The target was an AraC family transcriptional regulator from an unclassified Marinobacter, possibly a single domain of it. The site was largely helical, with an aromatic patch around Trp79 and Phe112, a stretch from Gln68 to Lys76, and accessible backbone near Val62.

Target sequence: MLLLLIQLLHERHGQKLNLDRRVSAAKQFLDDNFHRKITTMELSALAHLSTRQLNDLFRNQVGMTPHQYLTELRMKESWRLLEQSDLNIQRIADAVGYASLSSFSDRFARHFGKSPRYFRRKPE

Starting nanobody, numbered sequentially along its chain: QVQLQESGGGLVQAGGSLRLSCAASGRSFGPYASGWFRQAPGKEREFVAAISGGGDSTYDADSVKGRFAISRDNAKNTVYLQMNSLKPEDTAVYYCAALDPGSLSPRESRALYWGQGTQVTVSS

Structure prediction before any mutation:
Amino acid sequence: MLLLLIQLLHERHGQKLNLDRRVSAAKQFLDDNFHRKITTMELSALAHLSTRQLNDLFRNQVGMTPHQYLTELRMKESWRLLEQSDLNIQRIADAVGYASLSSFSDRFARHFGKSPRYFRRKPE
Amino acid sequence: QVQLQESGGGLVQAGGSLRLSCAASGRSFGPYASGWFRQAPGKEREFVAAISGGGDSTYDADSVKGRFAISRDNAKNTVYLQMNSLKPEDTAVYYCAALDPGSLSPRESRALYWGQGTQVTVSS
């Protein structure tokens, strides 16, 4: 009975188990740590893959490279903070792991079509 | 909250082209990945293509690879599907969707909001 239950739980999480374990580990690490600096060396070491191998495998299974995925996480959280908090733009950039306000603002504008200031509470 | 409206469908001869548009209103489309799905009569809705929130990454179904191209313009809050070399088998209602940005893979992606659909009919 216990072994059957464990097997059924694995089948219910089969989409996660259908990911290569190394991709799953890298994706989870990005989910948990996107708010701080992540190096390519650190991620490759965690996954036990070269950067090229990780990028190729991650792209095949997630549809993005690890770096693209990281950017998507950070932009989603930055949007949430912009809507749901009173943090100024510098604080939002810091909170989602950007060291530079200009880098954050440029990526935000490419991602959302306009600068963070445009979307911040405007008079009127 | 996000309202999606497809346009650009119609009748076209085999070998022809169409461009579908999906305009978002209410809220910005940028926090979401986006996808196109289709449903032919008597069949289940199937994945066609997906694009990341920032537009840097795409994922295409094998059946349309090389013929269809998904794109987005976040400044216009719009996602596109360029369909070339159309076949009668492409006849379906095409639906735009806002997706959770966590994966572009059809096995992992989750649709949060759906458009109402636009008919594409490809005559032989």

All structures and binding effects here were model predictions, and experiments might show otherwise.

## Step 1: Thr58

The first swap put isoleucine in place of CDR2's Thr58, which grazed target Gly63. It was predicted to be neutral. Ile58 made no steady contact, suggesting a peripheral position.

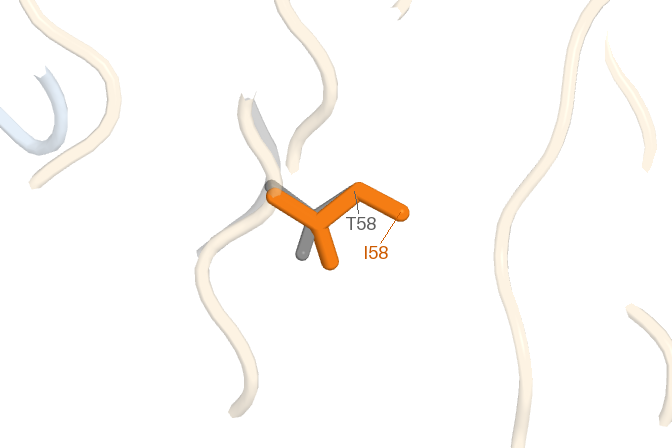
Isoleucine (orange) in place of Thr58 (gray), with no target residue (blue in these close-ups) near enough to draw. Only one of the repeated predictions is pictured each time, with dashes for its possible hydrogen bonds; the text follows the consensus of the predictions, so the two can differ.

## Step 2: Gly54 and Asp56

CDR2 received alanine in place of Gly54, whose backbone hydrogen-bonded to target Glu72, and serine in place of Asp56, which formed a salt bridge with target Arg107. The pair was predicted to weaken binding greatly. Ala54 kept the bond, but Ser56 only brushed target Gln68. The lost charge pairing was a plausible cause.

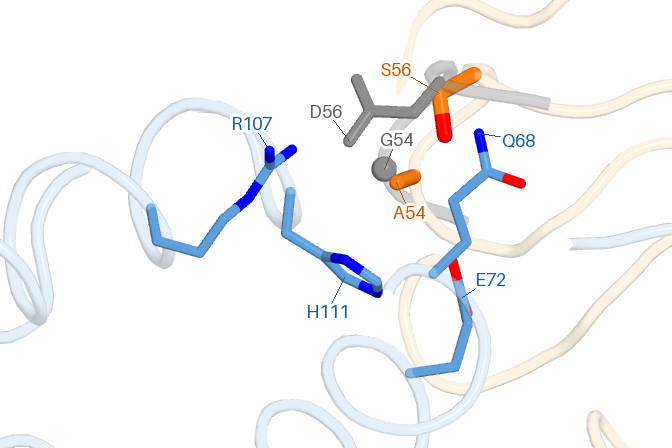
Ala54 and Ser56 with target Gln68, Glu72, Arg107 and His111.

## Step 3: Gly53 and Asp56

Next came lysine in place of Gly53, another backbone partner of target Glu72, and tyrosine in place of the salt-bridging Asp56. These were predicted to be strongly deleterious. No reliable binding mode emerged, so crowding and charge loss remained conjectures.

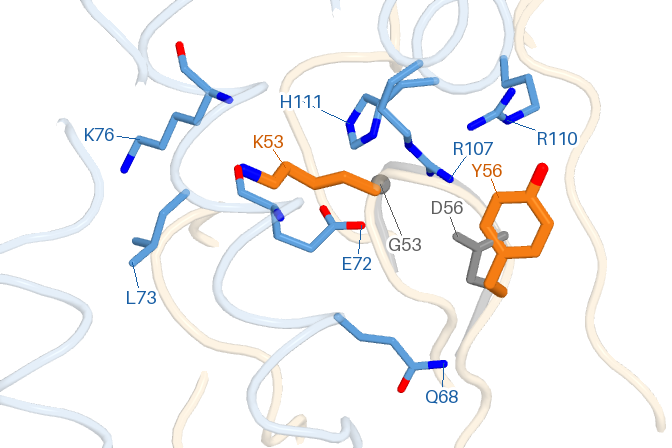
Lys53 and Tyr56 overlaid on the earlier pose, near target Glu72, Arg107 and His111.

## Step 4: Asp56 and Ser103

Histidine in place of Asp56, the partner of target Arg107, accompanied glycine in place of CDR3's Ser103, which hydrogen-bonded to target Val62's backbone. Binding was predicted to weaken sharply. The complex could not be modelled confidently, though both swaps removed polar anchoring groups.

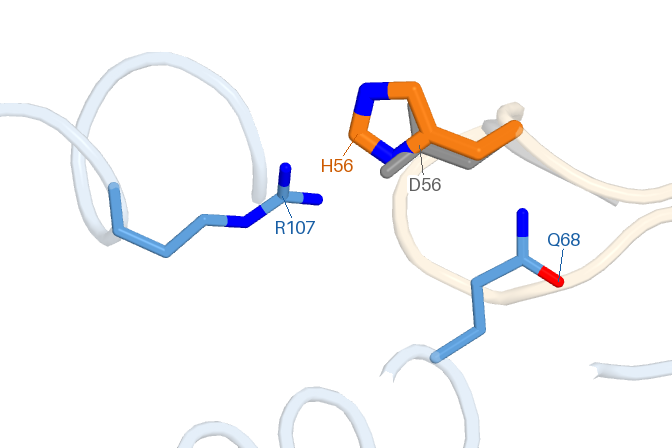
His56 overlaid on the earlier pose, near target Gln68 and Arg107.

## Step 5: Pro101

CDR3 took methionine in place of Pro101, which rested against target Lys76. The predicted effect was neutral, and the starting design remained the current lead. Met101 reached target Tyr69, Glu72, Leu73 and Lys76, yet this wider contact brought no evident gain.

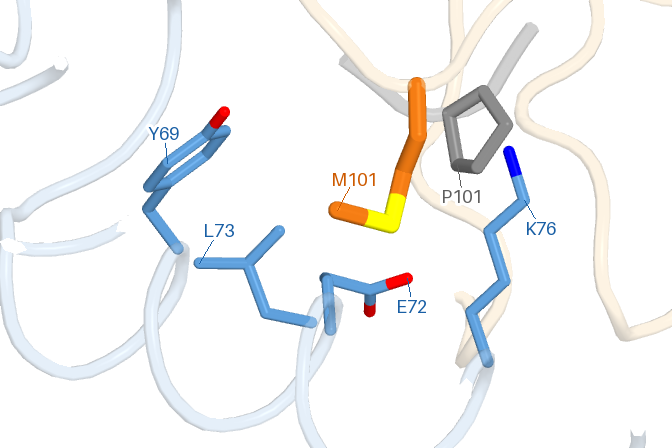
Met101 with target Tyr69, Glu72, Leu73 and Lys76.

## Step 6: Ser28 and Arg107

Aspartate in place of CDR1's Ser28, which lay against target Trp79, came with histidine in place of the binder's own Arg107, in CDR3, which skimmed target Asn18. Together they were predicted to be highly deleterious. The binder's placement became uncertain; a charge beside the aromatic patch may have been costly.

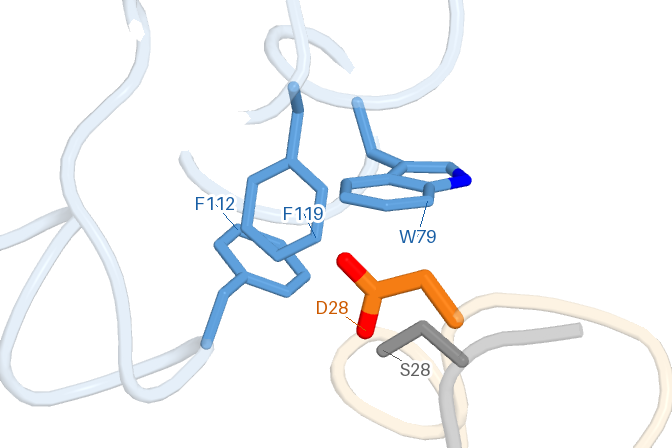
Asp28 overlaid on the earlier pose, near target Trp79, Phe112 and Phe119.

## Step 7: Pro31 and Gly102

CDR1 received phenylalanine in place of Pro31, which contacted target Trp79 and Phe112. CDR3 received leucine in place of Gly102, which lightly touched target Lys27, Val62 and Tyr69. The pair was predicted to strengthen binding and became the current lead.

Phe31 lay against target Lys76 and Trp79, while Leu102 covered target Tyr69, Glu72, Leu73 and Lys76. Binder Arg27 also gained contacts with target Trp79 and Phe119. Burying more nonpolar surface probably helped, though neither swap could be credited alone.

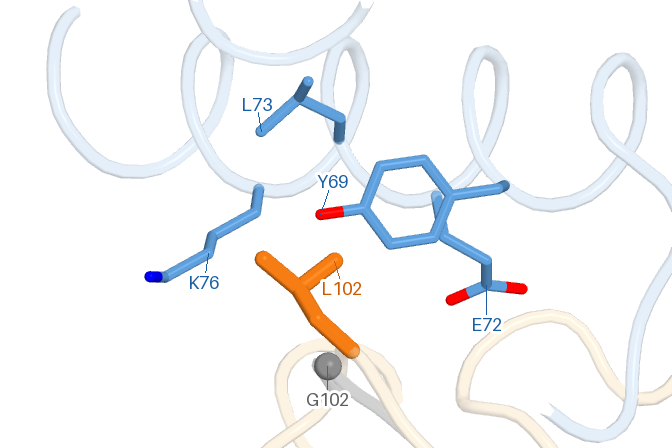
Leu102 with target Tyr69, Glu72, Leu73 and Lys76.

## Step 8: Ser57

Alanine in place of CDR2's Ser57 removed a hydroxyl at a position that hydrogen-bonded to target Gln68. This was predicted to be beneficial and was carried forward. Ala57 nestled against target Met64, and binder Asp56 gained a backbone hydrogen bond to Gln68. A methyl group probably suited the nonpolar methionine, while Gln68 still had a partner.

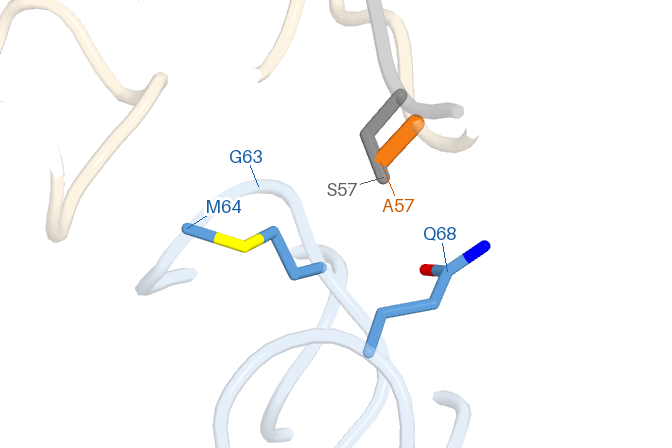
Ala57 with target Gly63, Met64 and Gln68.

## Step 9: Ser103 and Ser105

CDR3 took asparagine in place of Ser103 and arginine in place of Ser105. Between them, the serines hydrogen-bonded to the backbone of target Gln61 and Val62. The swaps were predicted to be neutral and were not kept. Both newcomers touched Val62, and Arg105 bonded to target Asn60's backbone, but binder Glu108 lost its salt bridge with target Lys27. Gains and losses perhaps cancelled.

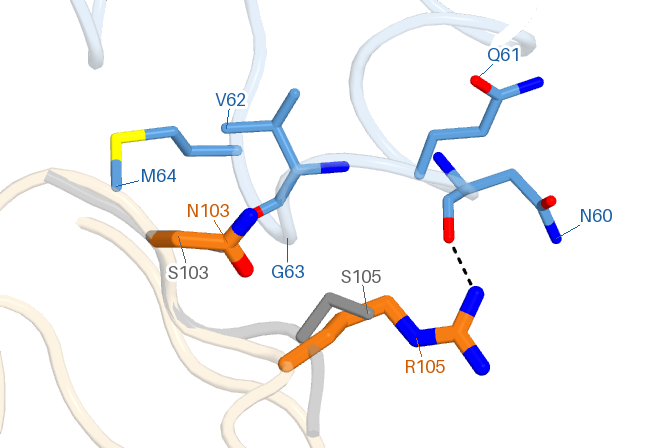
Asn103 and Arg105 beside target Asn60 through Met64.

## Step 10: Gly30 and Arg107

Phenylalanine in place of CDR1's Gly30, a backbone partner of target His111, joined lysine in place of binder Arg107, now hydrogen-bonded to target Asn18's backbone. They were predicted to weaken binding severely. Phe30 met target Trp79, Phe112 and Phe119, but neither position kept its hydrogen bond, a loss the added packing apparently could not offset.

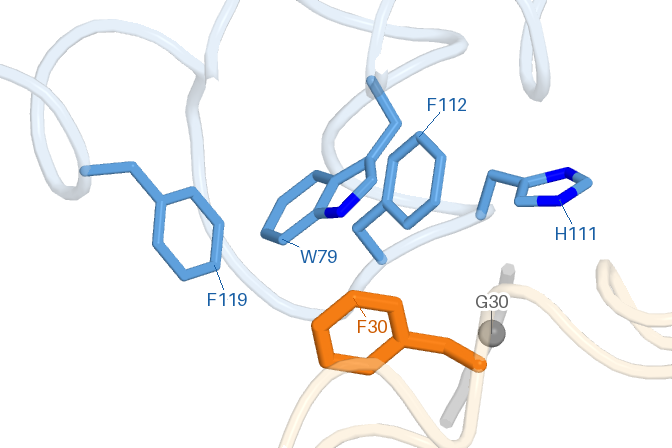
Phe30 with target Trp79, His111, Phe112 and Phe119.

## Step 11: Gly53

Arginine in place of Gly53, whose backbone bonded to target Glu72, was tried alone. The prediction was strongly deleterious. Arg53 leaned on target His111 and Phe112 instead, while binder Ser28, Gly30 and Phe31 each lost contacts. As perhaps with lysine earlier, a long cationic side chain seemed unable to fit without disturbing the interface.

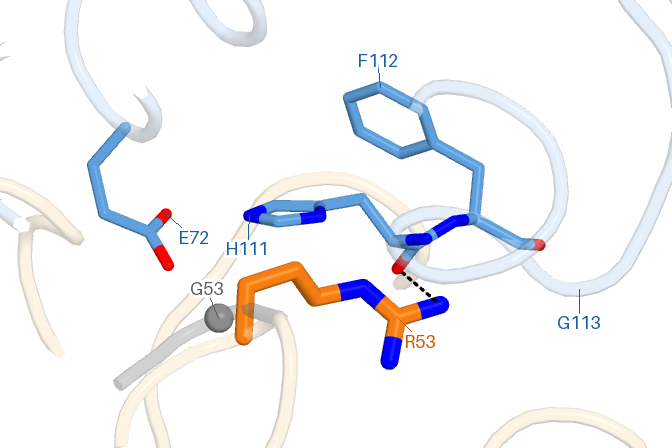
Arg53 with target Glu72, His111 and Phe112.

## Step 12: Arg27 and Phe31

CDR1 took glutamine in place of Arg27, then only loosely touching target Trp79, Phe119 and the C-terminal tail, and valine in place of Phe31, which lay on target Lys76 and Trp79. Predicted binding was essentially unchanged, so the current lead stood. Gln27 had no steady partner, but Val31 contacted target Trp79 and Phe112, suggesting that a smaller hydrophobe could serve.

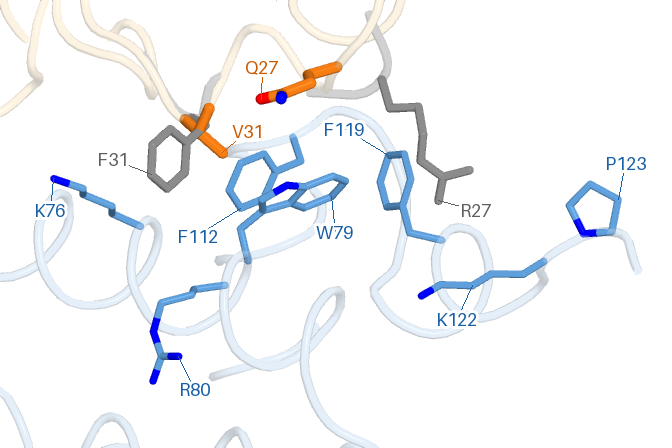
Gln27 and Val31 with target Lys76, Trp79, Phe112 and Phe119.

## Step 13: Phe31 and Arg107

Tyrosine in place of Phe31, against target Lys76 and Trp79, was paired with tyrosine in place of binder Arg107, bonded to target Asn18. This was predicted to be neutral and was set aside. Tyr31 preserved the packing, while Tyr107 merely grazed target Gln15, so the Asn18 bond appeared dispensable.

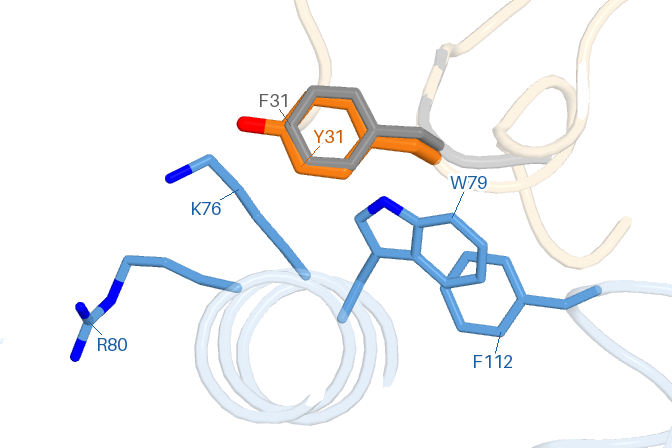
Tyr31 with target Lys76, Trp79, Arg80 and Phe112.

## Step 14: Arg107 and Glu108

CDR3 received serine in place of Arg107, the partner of target Asn18, and proline in place of Glu108, which touched target Leu17 and paired with target Lys27. The combination was predicted to weaken binding. Neither new residue held a contact, and binder Ser103 and Ser105 lost hydrogen bonds to target Val62. Proline may have distorted the loop besides removing a salt bridge.

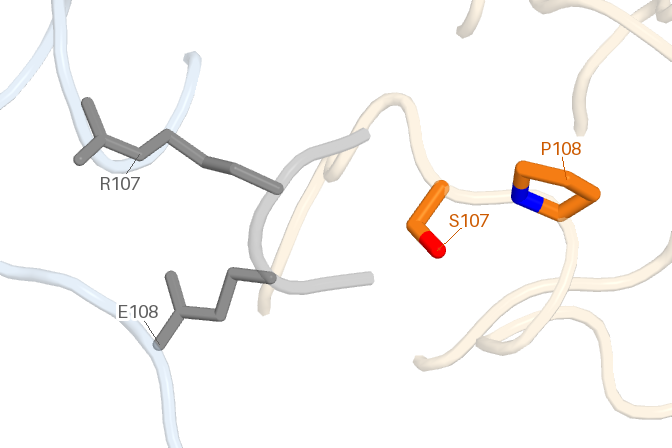
Ser107 and Pro108, with the earlier binder overlaid on the new pose and no target residue near enough to draw.

## Step 15: Ser28 and Pro101

Glycine in place of Ser28, against target Trp79, came with methionine in place of Pro101, against target Lys76. These were predicted to strengthen binding, giving a new current lead. Gly28 only brushed target Trp79 and Phe112, and Met101 grazed target Lys27. Elsewhere, binder Arg27 and Asn74 gained packing while other contacts lapsed, leaving the improvement without a clear explanation.

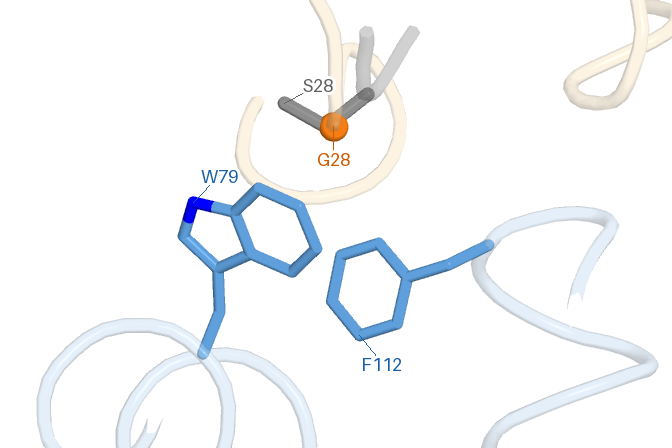
Gly28 with target Trp79 and Phe112.

## Step 16: Gly54 and Glu108

Proline in place of Gly54, whose backbone bonded to target Glu72 and His111, accompanied threonine in place of Glu108, which contacted target Leu19 and Lys27. A large weakening of binding was predicted. No dependable pose was found, but proline lacks a backbone hydrogen-bond donor and threonine cannot form a salt bridge, so either could have contributed.

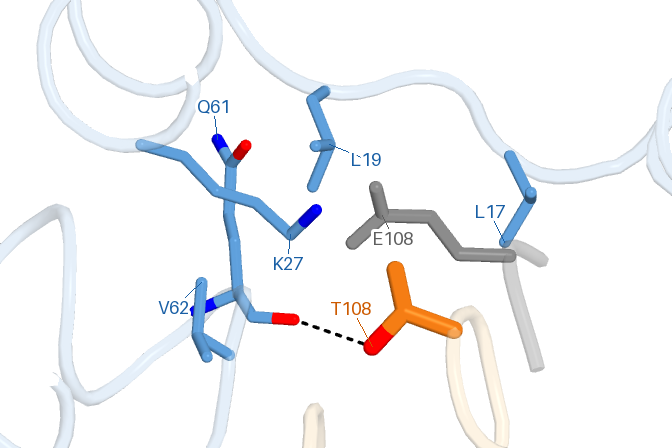
Thr108 with target Leu17, Leu19, Lys27, Gln61 and Val62.

## What the predictions favored

The best design, from step 15, carried Gly28, Phe31, Ala57, Met101 and Leu102. It had a confidently modelled interface and was predicted to bind far better than the start.

Final sequence: QVQLQESGGGLVQAGGSLRLSCAASGRGFGFYASGWFRQAPGKEREFVAAISGGGDATYDADSVKGRFAISRDNAKNTVYLQMNSLKPEDTAVYYCAALDMLSLSPRESRALYWGQGTQVTVSS

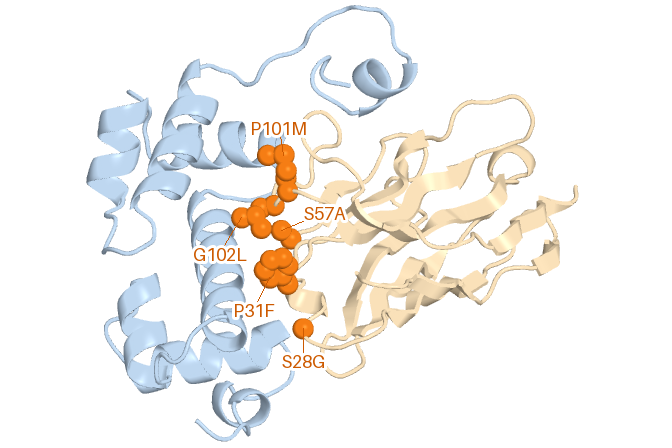
The final complex, with the target pale blue, the binder pale orange and changed side chains as orange spheres.

The predictions favored hydrophobic binder residues at position 31, against target Trp79, and at 102, against target Tyr69 and Leu73, with alanine at 57 beside target Met64. Binder glycines 30, 53 and 54 offered backbone hydrogen bonds to target His111 and Glu72, while CDR3 residues 103 to 105 gripped the backbone of target Gln61 and Val62. Acidic Asp56 and Glu108 complemented target Arg107 and Lys27.

The clearest thing to avoid was a long, positive side chain at binder position 53. Replacing Gly30, Gly54, Asp56 or Glu108, or putting aspartate at 28, also looked unfavorable, although each was tested only alongside another swap.